User: The target is a WYL domain-containing protein from Eubacteriales, possibly just one domain of it.

Target sequence: MEKLGKKRRDISFRSEKNQKVVCVHSREAREYARILELDENVLSYEACQSLDRERYQFVSTVDIRKDYFDVEWATDFVLHFADGSIGIREIVTEAMLSKRANVEKLEFSRRYWSSSESVKDWKIVIMEKGA

Starting minibinder, 75 residues: QMSEKVEKLYNEAQDLSFKKALSGGKDGKDFKIVYKVQDAVVEEYRDKNSKLSPEEKEKKLLRIIRKAMEELEKQ

Modelled complex:
Amino acid sequence: MEKLGKKRRDISFRSEKNQKVVCVHSREAREYARILELDENVLSYEACQSLDRERYQFVSTVDIRKDYFDVEWATDFVLHFADGSIGIREIVTEAMLSKRANVEKLEFSRRYWSSSESVKDWKIVIMEKGA
Amino acid sequence: QMSEKVEKLYNEAQDLSFKKALSGGKDGKDFKIVYKVQDAVVEEYRDKNSKLSPEEKEKKLLRIIRKAMEELEKQ
């Protein structure tokens, strides 16, 4: 879960499943993309997908700081499975999970995607910090 | 597809985990517990090679989720 418009490291690679160059902004996301390329259930995926600000009105504000509702967020991965369903994946490290700000950010993502009927699952993905 | 019983209990476990984490959970333990549940649910319903019947999948996942909720209550 990332802020759009923030300075960030670009990591580009050729995706066989998507038949195009995909760009991510951390080594953890790049490593997860390698896992996605090998996952037989994943047909394709989008990385760093911006959330629709018009849908923020459906996200409960309870226990989430108000300024998060003025941020242009992007979900780390949107997965398209072979059965036609969609899965959401937010990439984290263990260190991020100890910070309330990151917990609120993850809960924002979970609430946001809960209103989408095509999304069958939402999951955090704990990656080791890149070397 | 995830059964209605599994889906309901799964959402309850996730709600409980986020409430505890937002209320002062420490070091991400609550998310680690829920992460194991998320993995089990996704693996069971997306594994095309699974030999479990829908009923067997339901019983397995309900047990896993209930155990996770018990662990969350102890935190």

What is the site like?

Advisor: The target offers a helix running through Glu94 to Arg110 and a strand from Asp121 to Ile126, both mixing hydrophobic and charged side chains. Two binder helices lie against them. All structures and binding effects described here are computed, and none is measured.

User: The first trial changes binder lysine 32 to methionine and tyrosine 35 to tryptophan. Lys32 forms a salt bridge with target Glu94, and Tyr35 rests against Lys123, Ile124 and Ile126. What happens?

Advisor: The pair is predicted to impair binding, so the start remains the working design. Met32 touches Glu94 without pairing charges, and Trp35 reaches only Ile126. Either loss could be responsible.

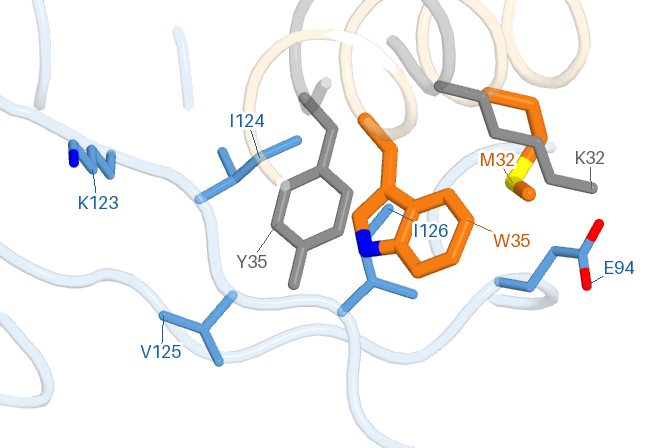
Lysine 32 to methionine and tyrosine 35 to tryptophan, old side chains gray and new orange, with target Glu94 and Lys123 through Ile126 in blue. Each close-up shows one of several predicted models, with close polar atoms joined by dashes; the discussion ignores those that don't recur across predictions.

User: What about binder leucine 22 to phenylalanine? Leu22 contacts target Val103 and Glu104, and its backbone hydrogen-bonds to Arg100.

Advisor: This is predicted to impair binding greatly and is dropped. The binder can no longer be placed reliably, perhaps because the ring is too bulky to fit against the target helix.

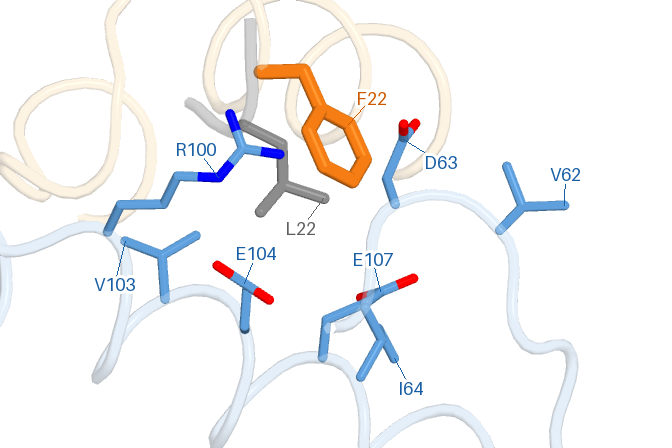
Leucine 22 to phenylalanine, overlaid on the earlier pose near target Arg100, Val103 and Glu104.

User: And binder aspartate 39 to glutamine? The aspartate makes a salt bridge with target Lys123.

Advisor: The mutation is predicted to improve binding and enters the working design. Gln39 has no lasting contact, but the binder shifts, pairing its Glu7 with target Lys123 and bringing its Gln1 against Asn41. The new placement may outweigh the packing lost elsewhere.

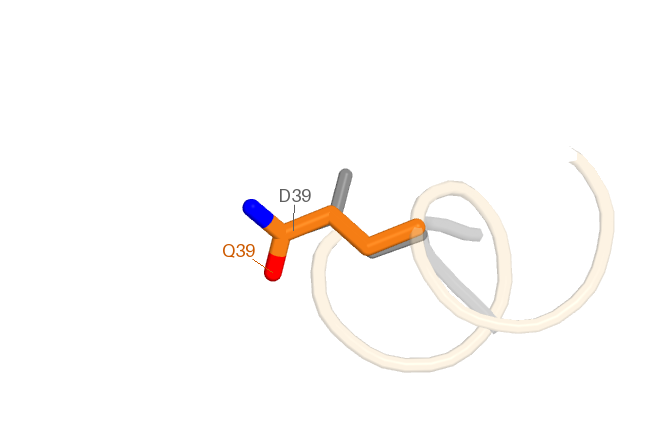
Aspartate 39 to glutamine, with the old binder overlaid on the new pose.

User: Next come binder glutamate 7 to aspartate and arginine 46 to serine. Glu7 pairs with target Lys123 near the like-charged Asp121, while Arg46 now has no stable partner.

Advisor: Together they are predicted to improve binding, and both are kept. Asp7 has the same neighbours, and Ser46 stays free. Binder Asn11 gains a hydrogen bond to target Lys123, while binder Tyr35 and Gln38 add packing against Glu94 and Ile126, respectively. The fit may be closer, though neither mutation can be credited alone.

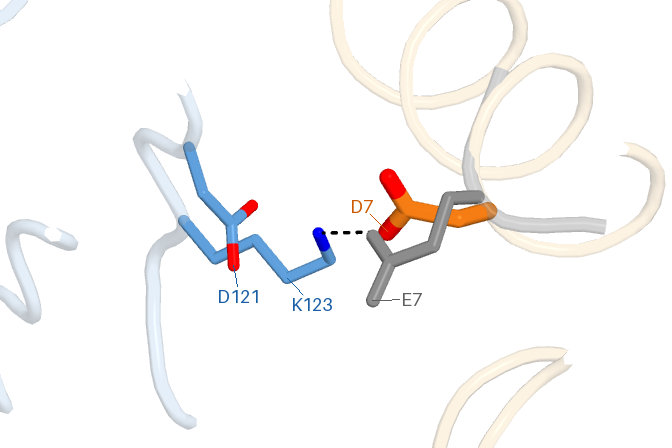
Glutamate 7 to aspartate beside target Asp121 and Lys123.

User: How does binder valine 34 to phenylalanine fare? Val34 lies against target Ile124 and Ile126.

Advisor: It is predicted to improve binding and is carried forward. Phe34 touches only Ile124, so the contacts alone do not explain the gain. The ring may cover that hydrophobic side chain more fully.

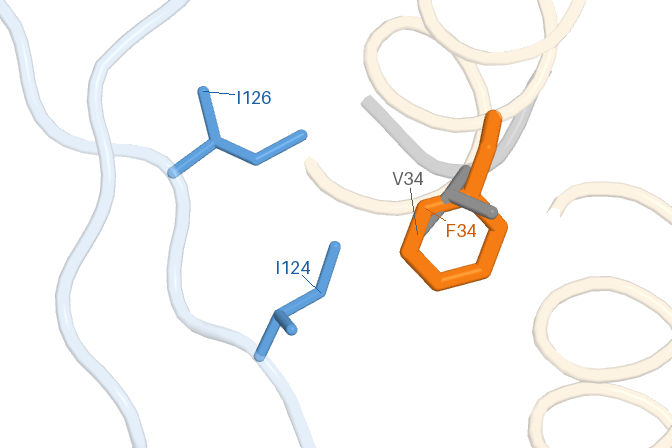
Valine 34 to phenylalanine with target Ile124 and Ile126.

User: What of binder phenylalanine 31 to valine with glutamine 38 to methionine? Phe31 sits on target Leu97, Val103 and Ile124. Gln38 touches Ile126 and hydrogen-bonds to its backbone.

Advisor: This trial is predicted to impair binding severely, and the working design stands. Val31 hardly reaches the hydrophobic patch, and Met38 holds no steady contact. The binder shifts, losing polar links to target Lys123 and Ile124. Both mutations may contribute.

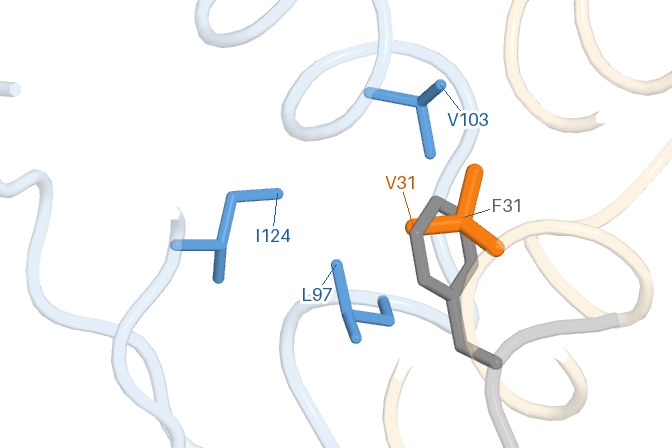
Phenylalanine 31 to valine with target Leu97, Val103 and Ile124.

User: And binder glutamine 14 to methionine? Gln14 touches target Trp122 and hydrogen-bonds to the backbone of Trp122 and Ile124.

Advisor: Methionine is predicted to impair binding greatly and is not kept. It lies against target Arg110 and Trp122 but lacks the amide that bonds to the strand. Packing apparently cannot replace those bonds.

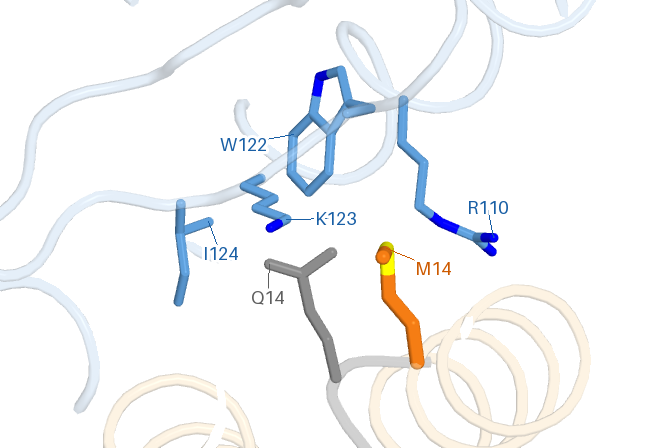
Glutamine 14 to methionine near target Arg110, Trp122 and Ile124.

User: Another trial combines binder serine 23 to aspartate with phenylalanine 31 to tyrosine. Ser23 grazes target Arg100, and Phe31 covers Leu97, Val103 and Ile124.

Advisor: The combination is predicted to impair binding, so it is set aside. Tyr31 keeps the same partners, while Asp23 sits near target Asp63. Charge repulsion, a hydroxyl in a hydrophobic patch, or both could account for it.

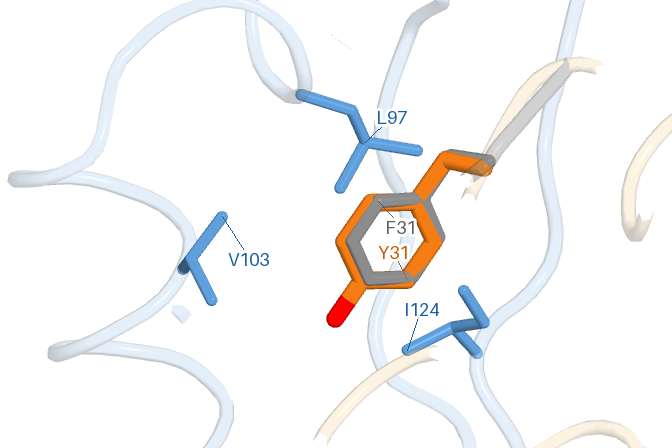
Phenylalanine 31 to tyrosine among target Leu97, Val103 and Ile124.

User: What about binder tyrosine 35 to leucine? Tyr35 now contacts target Glu94 and Ile126 and hydrogen-bonds to Glu128.

Advisor: Binding is predicted to stay about the same, so tyrosine remains. Leu35 retains only Ile126, suggesting that the glutamate contacts add little.

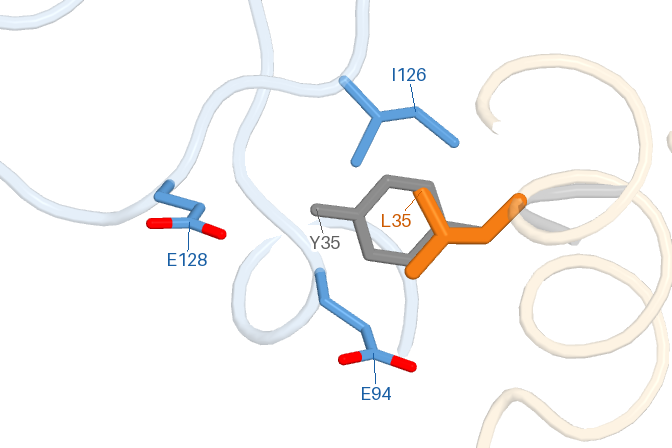
Tyrosine 35 to leucine with target Glu94, Ile126 and Glu128.

User: Binder Asp15 forms a salt bridge with target Arg110. What does aspartate 15 to alanine do?

Advisor: It is predicted to leave binding essentially unchanged and is not adopted. Ala15 has no regular partner. The bridge may barely repay the cost of taking its charges out of water.

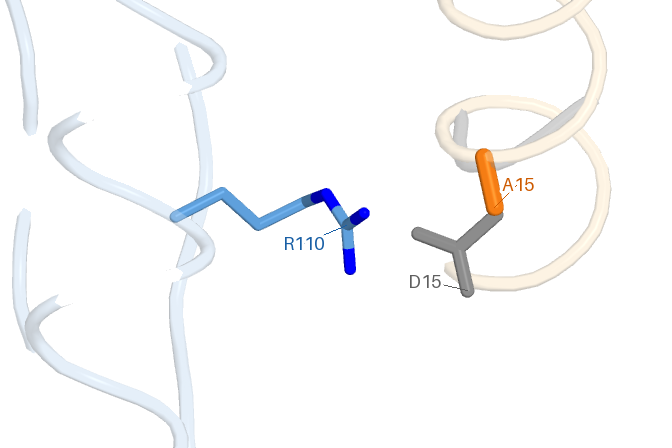
Aspartate 15 to alanine near target Arg110.

User: And binder tyrosine 35 to lysine, replacing the ring that meets target Glu94, Ile126 and Glu128?

Advisor: Little change in binding is predicted, and the working design holds. Lys35 preserves the packing and forms salt bridges with both glutamates. Competition from water and the cost of ordering a flexible chain may cancel the attraction.

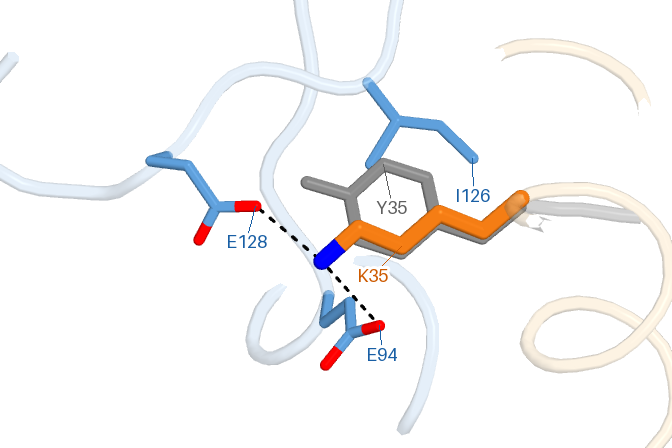
Tyrosine 35 to lysine with target Glu94, Ile126 and Glu128.

User: How about binder aspartate 15 to tryptophan, again at the salt bridge to target Arg110?

Advisor: Predicted binding is much the same, so aspartate stays. Trp15 leans on Arg110, as aromatic rings often do, but this position seems to contribute little either way.

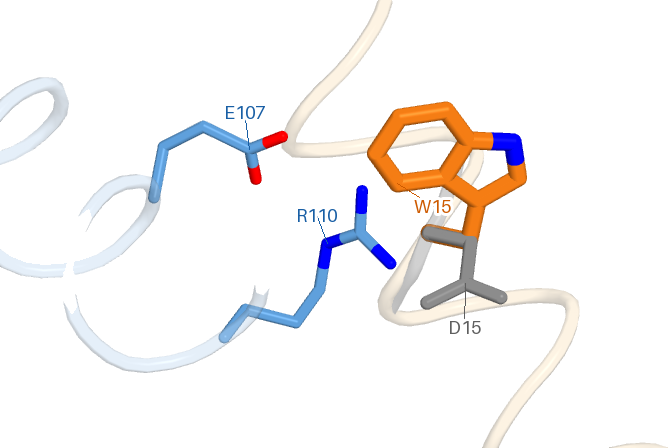
Aspartate 15 to tryptophan near target Glu107 and Arg110.

User: Binder tyrosine 35 to phenylalanine removes the hydroxyl that bonds to target Glu128. What follows?

Advisor: This is predicted to leave binding about level and is not taken up. Phe35 still meets target Glu94 and Ile126, so the hydrogen bond looks dispensable.

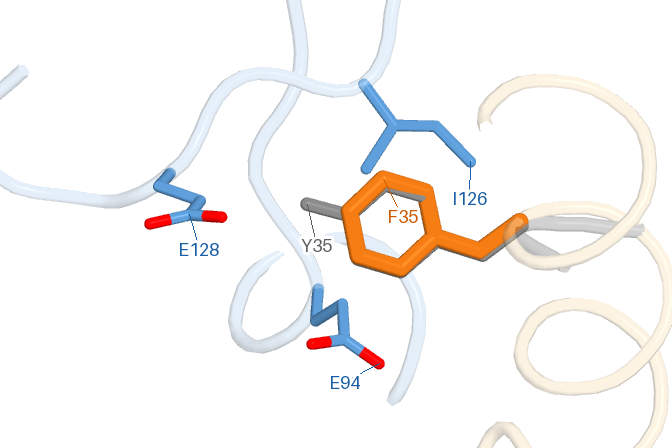
Tyrosine 35 to phenylalanine with target Glu94, Ile126 and Glu128.

User: What about glutamine 1 to asparagine, at the binder's tip? Gln1 hydrogen-bonds to target Asp39 and touches Asn41.

Advisor: No clear change in binding is predicted, and glutamine stays. The shorter amide bonds to target Asn41 instead, plausibly an even trade.

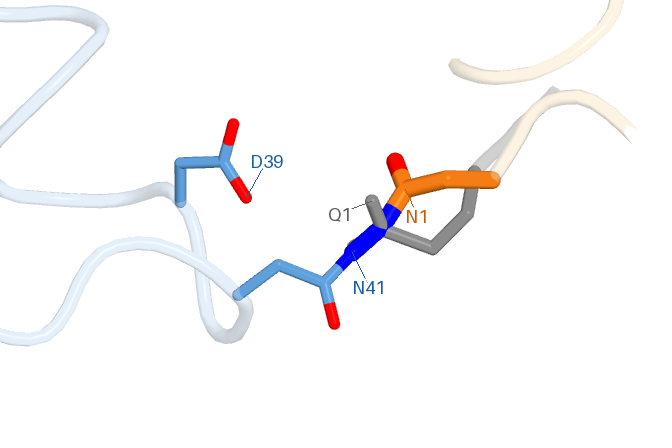
Glutamine 1 to asparagine beside target Asp39 and Asn41.

User: And glycine 24 to alanine, in the binder's loop? Gly24 just brushes target Arg100.

Advisor: Binding is predicted to hold steady, and the working design keeps glycine. Ala24 makes no persistent contact, so its methyl group probably adds nothing to the interface.

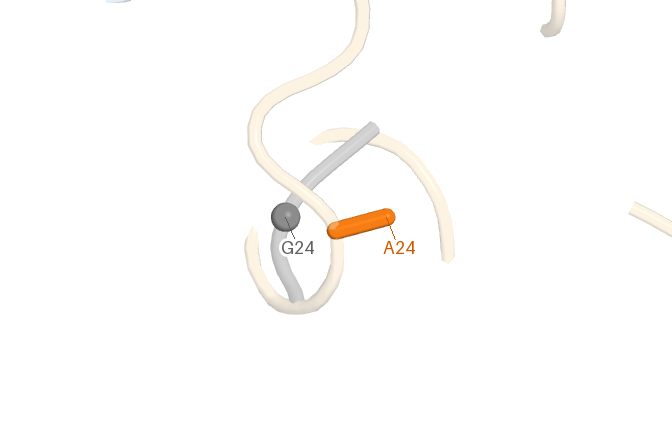
Glycine 24 to alanine in the binder.

User: What happens with binder glutamine 38 to valine? Gln38 rests on target Ile126 and bonds to its backbone.

Advisor: Valine is predicted to impair binding and is dropped. It only skims Ile126, and its side chain cannot hydrogen-bond, so reach and polarity may both matter.

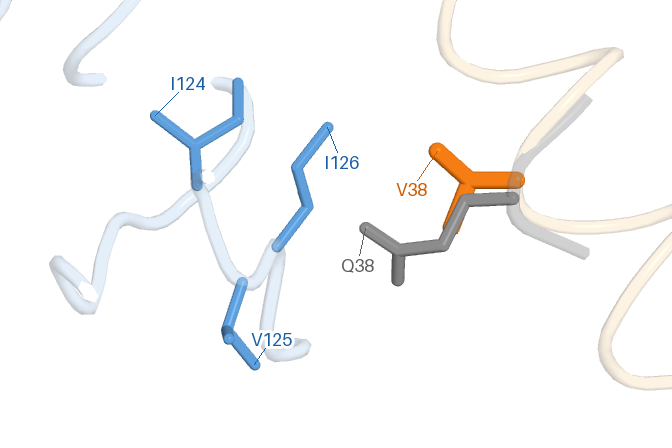
Glutamine 38 to valine near target Ile124, Val125 and Ile126.

User: And binder glutamine 1 to methionine, where the amide meets target Asp39 and Asn41?

Advisor: The mutation is predicted to make little difference to binding and is not kept. Met1 touches Asn41 without bonding to Asp39, suggesting a tolerant chain end.

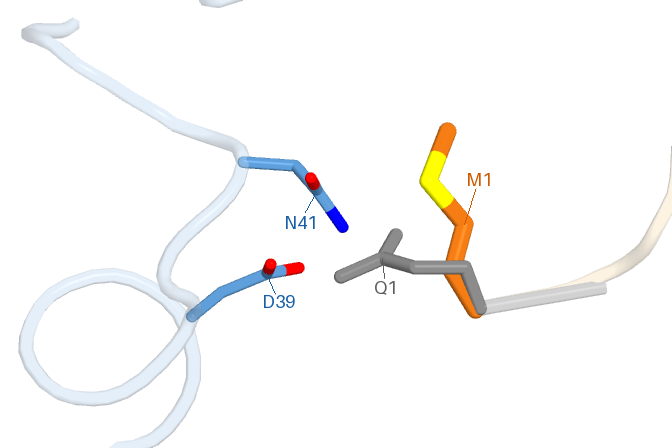
Glutamine 1 to methionine beside target Asp39 and Asn41.

User: Which design is best overall?

Advisor: It is the working design carrying aspartate 39 to glutamine, glutamate 7 to aspartate, arginine 46 to serine and valine 34 to phenylalanine. Together these are predicted to improve binding greatly over the start, with a confidently modelled interface.

Its sequence: QMSEKVDKLYNEAQDLSFKKALSGGKDGKDFKIFYKVQQAVVEEYSDKNSKLSPEEKEKKLLRIIRKAMEELEKQ

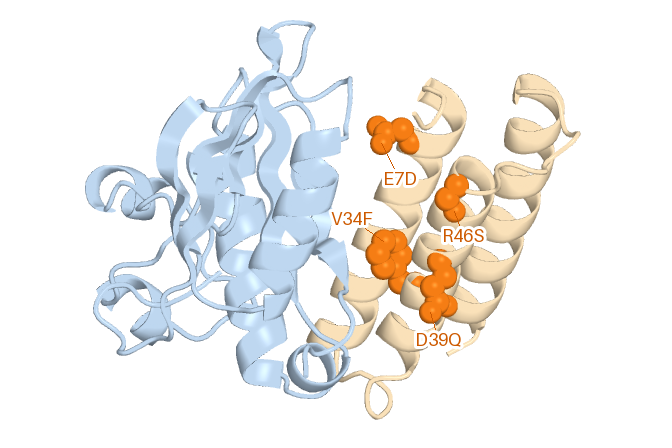
The final complex, target pale blue and binder pale orange, with side chains that differ from the start as orange spheres.

User: What does this target want from a binder?

Advisor: The predictions favor a hydrophobic core beside hydrogen bonds to the strand's backbone. Binder Phe18, Phe31 and Phe34 together cover target Leu97, Val103, Leu106, Trp122 and Ile124, though Phe18 is never varied. Leucine suits binder position 22, and glutamines at 14 and 38 supply the backbone bonds. Binder Asp7 and Asn11 engage target Lys123, with glutamine preferred over aspartate at binder position 39. Binder positions 1, 15, 24 and 35 tolerate the single mutations tried, without clear gain.

The predictions disfavor phenylalanine at 22 and hydrophobic replacements for Gln14 or Gln38. They also caution against valine or tyrosine at 31, aspartate at 23, methionine at 32 and tryptophan at 35, though each appears only alongside another mutation.